# Mutational analysis of a minibinder against a *Bacteroides eggerthii* DUF3244 protein

The binder covers a largely hydrophobic surface of β-strands, together with adjoining polar loops, on a DUF3244 domain-containing protein from *Bacteroides eggerthii*. This 63-residue minibinder pairs one of its own strands with a target strand and lays a helix alongside. All structures and effects on binding described here come from computational prediction, not from experiment.

Target sequence: MADTRSSPAILITQDNNIIYIYTDSPIQNIKITVKDETGNLVYSEYITNIYNRYPIFINNAESGIYMINLTINYTFQYYGIFDINE

Starting binder sequence: MIELDDGKITVEFDEKYDVYLAKDEEGEPPALVLVPKGSTDEEVEDRIKRLASMIIEFFKEQQ

Backbone model:
Amino acid sequence: MADTRSSPAILITQDNNIIYIYTDSPIQNIKITVKDETGNLVYSEYITNIYNRYPIFINNAESGIYMINLTINYTFQYYGIFDINE
Amino acid sequence: MIELDDGKITVEFDEKYDVYLAKDEEGEPPALVLVPKGSTDEEVEDRIKRLASMIIEFFKEQQ
């Protein structure tokens, strides 16, 4: 029986080239990757101890469609698509 | 579709971007609600409800 209480809720907002990651509970381990629409990796970070809003900065990003993937606590996979307009 | 803030905010699946989007009355900028792959409708609703206060506050600050 899966226990969904161990899986945090994730909200993504965007302010130009800044992507904010919000969570409703502390996250011990998170891997963040952002790829462009052809699959090229444009951002990759591994972070510990996120409990609040966490900003990531996508510098020098071209306008286009991007995919964000989050791997939380080595187990939960989250996915989203967003646009960057320059 | 889930409504928040007395119907001023809607959260629904956007097939173009394959993600749940939260939008206010203006519709910009949207916020993305991420769910684990394979989530049931019930799990999605639970996550939106857990995020409700953050979603509402985000759009309130954009007034």
């Amino acid at each position: 029986m899966a226990d969904t209480r161990s899986s945090p809720a994730i909200l993504i907002t965007q302010d130009n080239n800044i992507i904010y990651i919000y969570t409703d509970s502390p996250i011990q381990n998170i891997k963040i990757t952002v790829k462009d629409e052809t699959g090229n990796l444009v951002y990759s970070e591994y972070i510990t101890n996120i409990y609040n809003r966490y900003p990531i900065f996508i510098n020098n990003a071209e306008s286009g469609i991007y995919m964000i993937n989050l791997t939380i606590n080595y187990t939960f996979q989250y996915y989203g698509i967003f646009d960057i307009n320059e | 579709m889930i409504e928040l803030d007395d119907g001023k905010i809607t959260v629904e699946f956007d097939e173009k971007y394959d993600v749940y989007l939260a939008k206010d009355e203006e519709g910009e900028p949207p916020a993305l609600v991420l769910v684990p792959k394979g989530s049931t409708d019930e799990e999605v609703e639970d996550r939106i409800k857990r995020l409700a206060s953050m979603i509402i506050e985000f759009f309130k600050e954009q007034q």

Each variant is compared with the parent sequence, the best design at that point. Residues belong to the binder unless assigned to the target.

## 1. L51W

Helix residue L51, which rests on target A9, I10 and L11, becomes tryptophan. The mutation is predicted to impair binding severely. No reliable complex emerges, probably because the indole is too large for the space against the target strand.

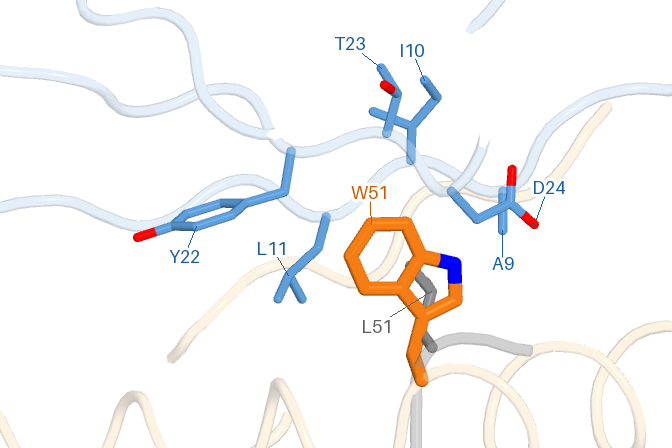
L51W beside target A9–L11 and Y22–D24, with the old side chain gray, the new one orange and target residues blue. In every panel, a dashed line is a polar contact in that particular model; a bond that most other predictions lack is treated as absent in the text.

## 2. D46E

D46, a helix residue with no consistent target contact, is lengthened to glutamate. Predicted binding is improved, and this variant becomes the parent sequence. E46 also lacks a steady partner, although Y17 gains a backbone hydrogen bond with target I81. Local contacts do not explain the benefit.

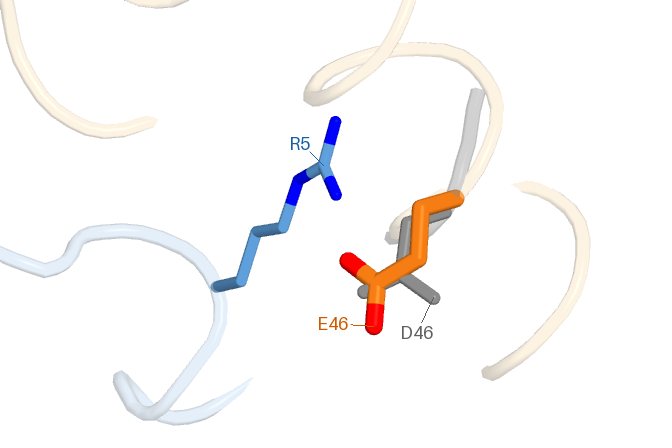
D46E near target R5.

## 3. R47P

Proline replaces helix residue R47, which hydrogen-bonds to target S7 and the target T4 backbone and lies against target S7 and A9. The modelled interface deteriorates sharply, leaving the binder's placement uncertain. In this sequence, nothing appears to compensate for losing arginine's polar contacts.

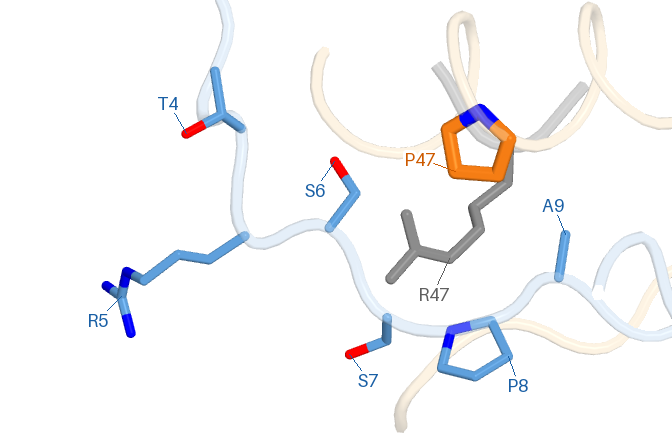
R47P alongside target residues T4–A9.

## 4. Y17L, L32K and L34F

Loop residue Y17, which contacts target I81 and D83, becomes leucine. Strand residues L32 and L34, whose backbones pair with target I12 and I10 respectively, become lysine and phenylalanine. Together the mutations are predicted to diminish binding greatly, and no dependable pose is found. Disturbed strand pairing is plausible, but no single mutation can be blamed.

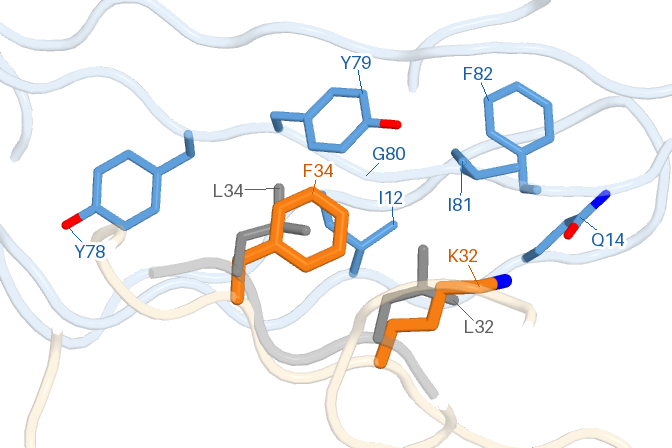
L34F and L32K with target I12, Q14 and Y78–F82.

## 5. R47F

R47, the helix's link to target T4, S7 and A9, changes to phenylalanine. Predicted binding is greatly reduced. F47 touches only target A9, while A31 loses target L11 and E43 loses its hydrogen bond to target T4. An aromatic ring seems a poor match for this polar loop.

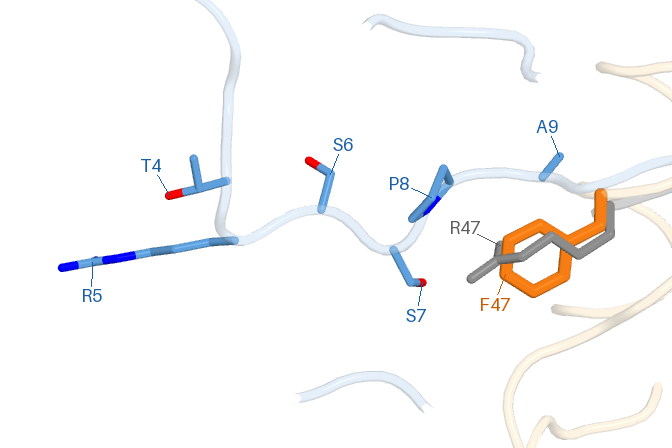
R47F beside target residues T4–A9.

## 6. L34F, P36R and E43L

Phenylalanine replaces strand residue L34, which nestles among target I10, I12, L70 and Y78. Arginine replaces loop residue P36, against target T4 and Y78, and leucine replaces helix residue E43, hydrogen-bonded to target T4. The modelled interface deteriorates severely, with no well-defined arrangement remaining. Crowding, a looser loop or the missing hydrogen bond could each contribute.

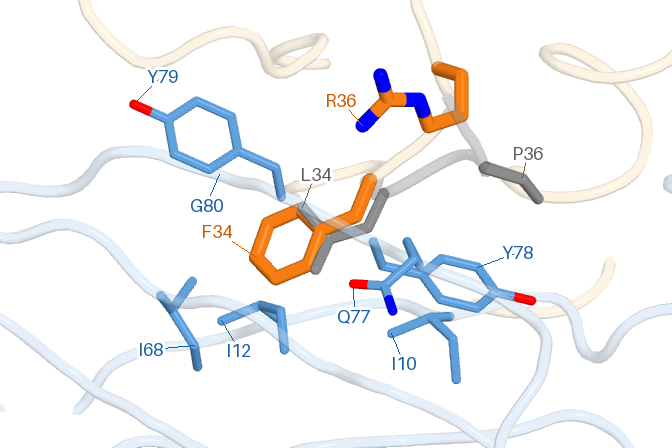
L34F and P36R, superimposed on the parent's pose, near target I10, I12, I68 and Q77–G80.

## 7. P36K

P36 alone, lying against target T4 and Y78, is changed to lysine. This is predicted to impair binding strongly, and the binder cannot be placed with confidence. Proline's rigid ring may both shape the loop and offer the tyrosine a compact surface.

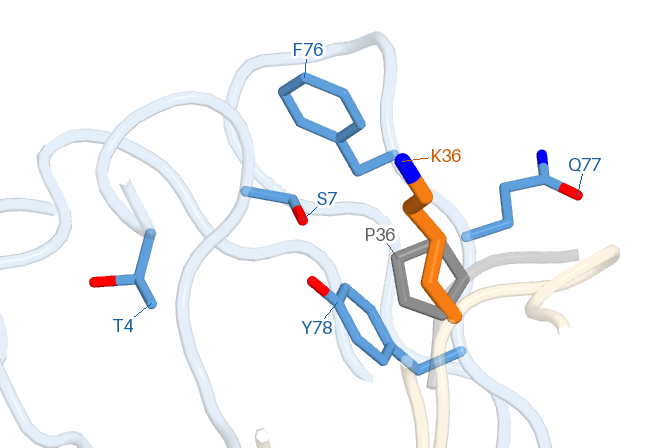
P36K near target T4, S7 and F76–Y78.

## 8. Y17R, R47P and M54V

Y17, contacting target I81 and D83, becomes arginine. In the helix, R47 at target T4, S7 and A9 becomes proline, and M54 on target L11 and Y22 becomes valine. The combination is predicted to boost binding, and all three mutations enter the parent sequence.

R17 forms a salt bridge with target D83, P47 grazes target S6–A9, and V54 meets target Y22 and D24. K37, E46 and L51 gain contacts with target Y79, S6 and D24 respectively, while A31, L34 and E43 give up side-chain contacts with target L11, I10 and T4. Because R47P alone is strongly unfavorable, its effect apparently depends on the accompanying mutations, whose separate contributions are unresolved.

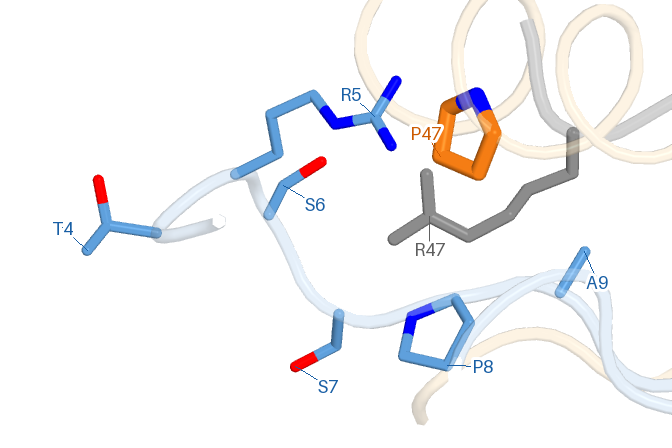
R47P next to target residues T4–A9.

## 9. I9V

Strand residue I9, which has no lasting target contact, is shortened to valine. Predicted binding is essentially unchanged, and the parent sequence stays. V9 is likewise away from the target, so the missing carbon probably matters little.

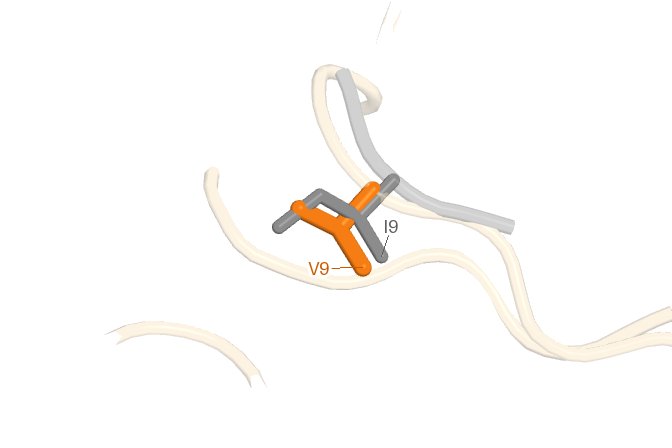
I9V, with no target residue near enough to draw.

## 10. P47L

Leucine replaces P47, which only brushes target S6–A9. The modelled interface deteriorates greatly. L47 packs against target A9, and A31 and L34 regain packing with target L11 and I10. However, E46 loses target S6, and L51 and V54 lose target D24, suggesting that the larger side chain shifts the helix.

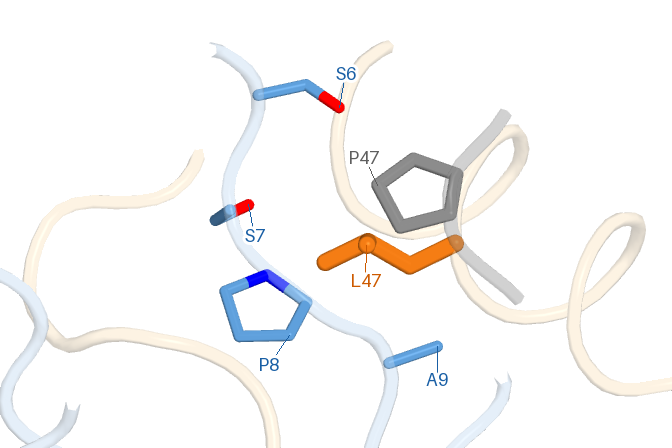
P47L beside target residues S6–A9.

## 11. L34T

L34, surrounded by target I12, L70, Y78 and Y79, becomes threonine. Predicted binding is sharply reduced. T34 keeps the strand pairing, touches target I10, I12 and Y78, and hydrogen-bonds to the target Y79 backbone, but no longer reaches target L70. The added polar bond apparently cannot replace deeper hydrophobic packing.

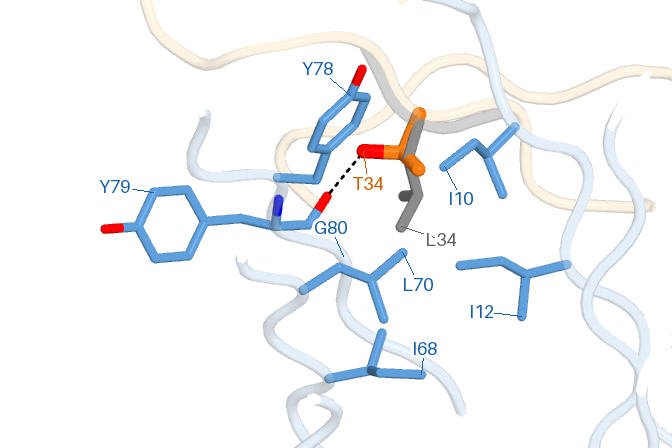
L34T among target I10, I12, I68, L70 and Y78–G80.

## 12. P47F

P47, in light contact with target S6–A9, changes to phenylalanine. The mutation is predicted to diminish binding severely. F47 lies on target S7 and A9, and some packing is gained elsewhere, but E46 again loses target S6 while L51 and V54 leave target D24. The resemblance to P47L suggests that hydrophobic bulk here displaces neighboring contacts.

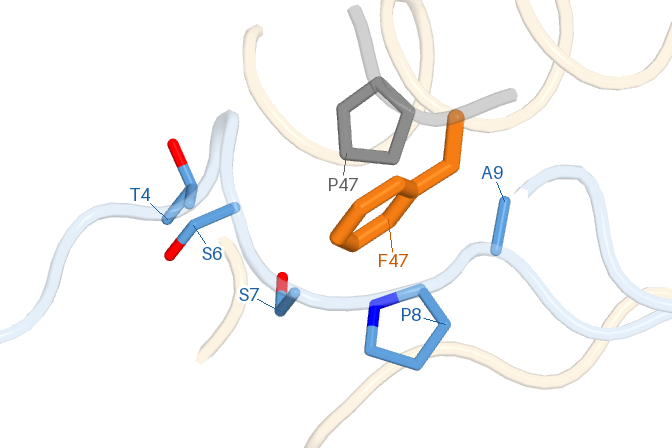
P47F with target T4 and S6–A9.

## 13. F58Y

Helix residue F58, resting on target L11 and T13, becomes tyrosine. Predicted binding is about the same, so F58 is retained. Y58 preserves both contacts and adds target Y22, which suggests that the shared ring does the useful work.

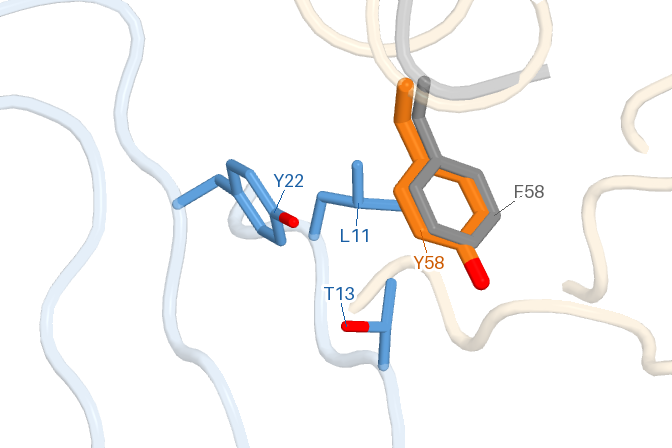
F58Y against target L11, T13 and Y22.

## 14. L34V

Valine replaces L34 in the pocket formed by target I12, L70, Y78 and Y79. This is predicted to impair binding greatly. V34 keeps the backbone pairing and contacts target I10, I12 and Y78, but misses target L70. The bonds from E46 to target S6 and R50 to target D24 also disappear. Hydrophobicity without leucine's reach seems insufficient.

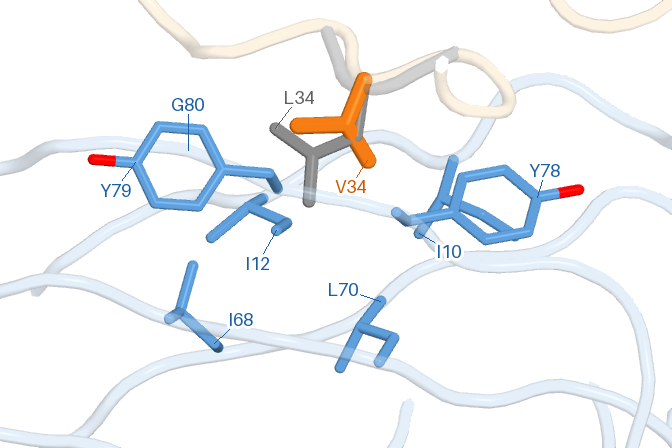
L34V among target I10, I12, I68, L70 and Y78–G80.

## 15. A31K

Strand residue A31, which skims target L11, I12 and T13, becomes lysine. The modelled interface deteriorates drastically, and no credible pose remains. A long, charged side chain probably cannot fit where the strands meet; light contact need not mean spare room.

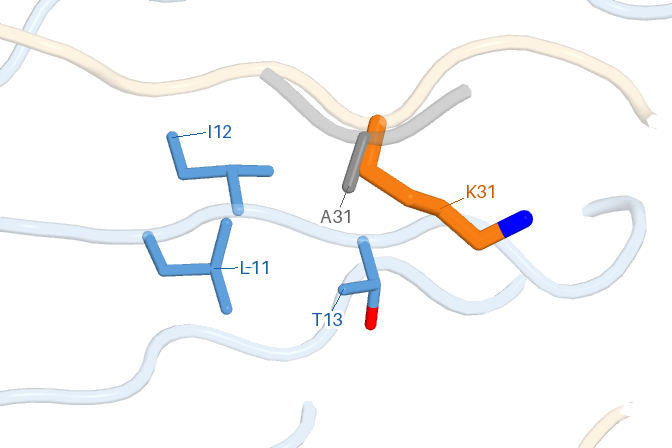
A31K facing target L11, I12 and T13.

## 16. E46R, I48V and L51V

In the helix, E46, hydrogen-bonded to target S6, becomes arginine. Valines replace I48, just touching target A9, and L51, covering target A9–L11 and D24. Predicted binding is greatly reduced. R46 loses the hydrogen bond, V48 remains peripheral, and V51 keeps only target A9 and D24. New contacts from P47 and R50 to target A9 and P8 apparently fail to compensate, though the mutations' effects cannot be separated.

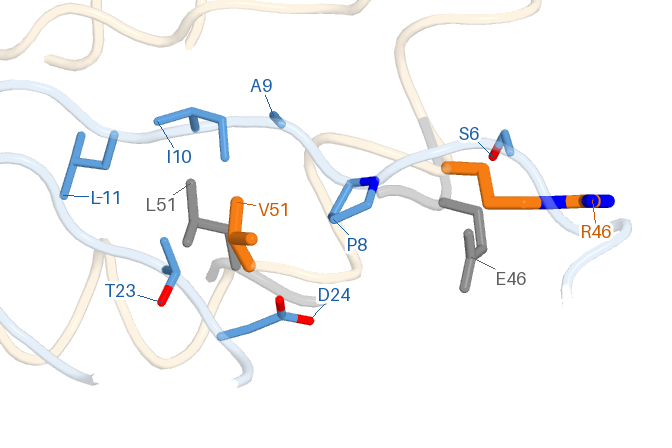
L51V and E46R near target S6, P8–L11, T23 and D24.

## 17. V19T

Strand residue V19, lying over target G80, changes to threonine. The modelled interface improves, and the mutation joins the parent sequence. The similarly shaped T19 still covers target G80, and L32 gains packing against target I12. The hydroxyl has no evident target partner, so the benefit may reflect a subtle adjustment of the strands.

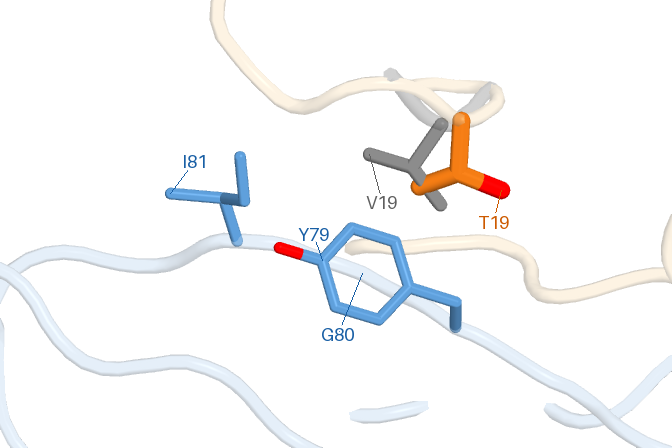
V19T beside target Y79, G80 and I81.

## 18. L34A

L34, in contact with target I12, L70 and Y78, is trimmed to alanine. The mutation is predicted to diminish binding. Backbone pairing survives, but A34 packs only against target Y78, and T19 and K37 lose packing with target G80 and Q77. An underfilled pocket is again the likely cause.

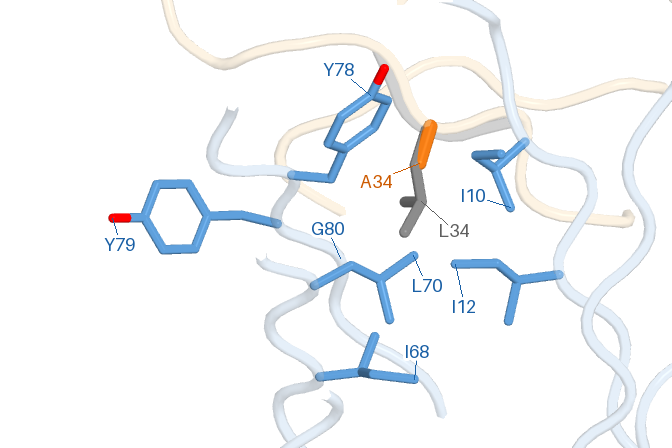
L34A among target I10, I12, I68, L70 and Y78–G80.

## 19. V35T, V54F and F58L

Loop residue V35, at the fringe of target A9, Q77 and Y78, becomes threonine. In the helix, V54 on target Y22 and D24 becomes phenylalanine, and F58 on target L11 and T13 becomes leucine. Predicted binding is reduced. T35 stays marginal and F54 adds target T23 and N52, but L58 loses target L11 and L51 loses target D24. The redistributed bulk may seat the helix less well, although no mutation is isolated.

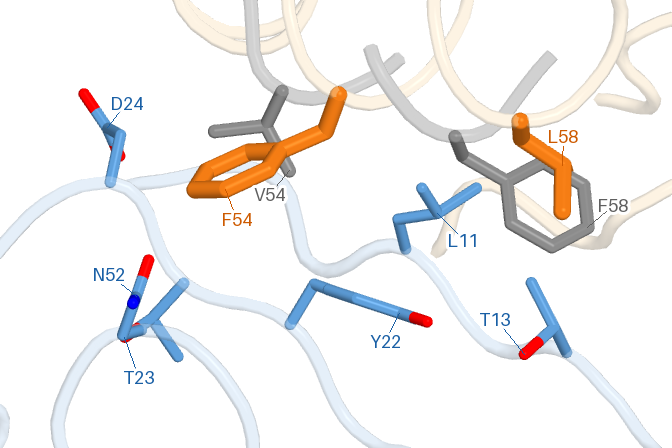
V54F and F58L with target L11, T13, Y22–D24 and N52.

## Final design and target preferences

The best design is variant 17, carrying Y17R, V19T, D46E, R47P and M54V. Its predicted binding is greatly improved over the start, and its interface is modelled with confidence.

Final binder sequence: MIELDDGKITVEFDEKRDTYLAKDEEGEPPALVLVPKGSTDEEVEEPIKRLASVIIEFFKEQQ

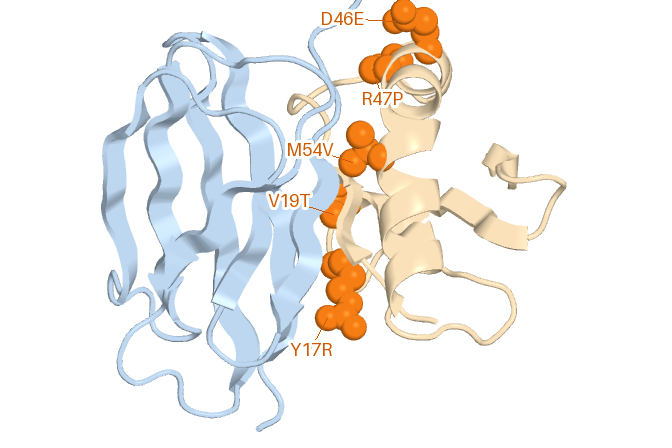
The final complex, with the target pale blue, the binder pale orange and the mutated side chains as orange spheres.

The predictions favor a binder strand that pairs with target I12 and I10 through the backbones of L32 and L34. Leucine suits position 34, reaching target L70 where threonine, valine and alanine fall short. Nearby, P36 and K37 cover target Q77–Y79, and threonine is preferred to valine at position 19, over target G80.

Along the helix, hydrophobic L51, I55 and F58 gather around target L11, with V54 on target Y22; position 58 also accepts tyrosine. Complementary charges border this core in the final model: R17 with target D83, R50 with target D24, and E46 with target R5. Proline fits position 47 in the company of R17 and V54, but not when introduced alone.

The predictions argue against shortening L34, placing lysine at 31 or 36, enlarging 51 to tryptophan, or putting bulky hydrophobic side chains at 47. Overall they favor closely sized hydrophobic packing on the target's strands, with polar partners at its edges.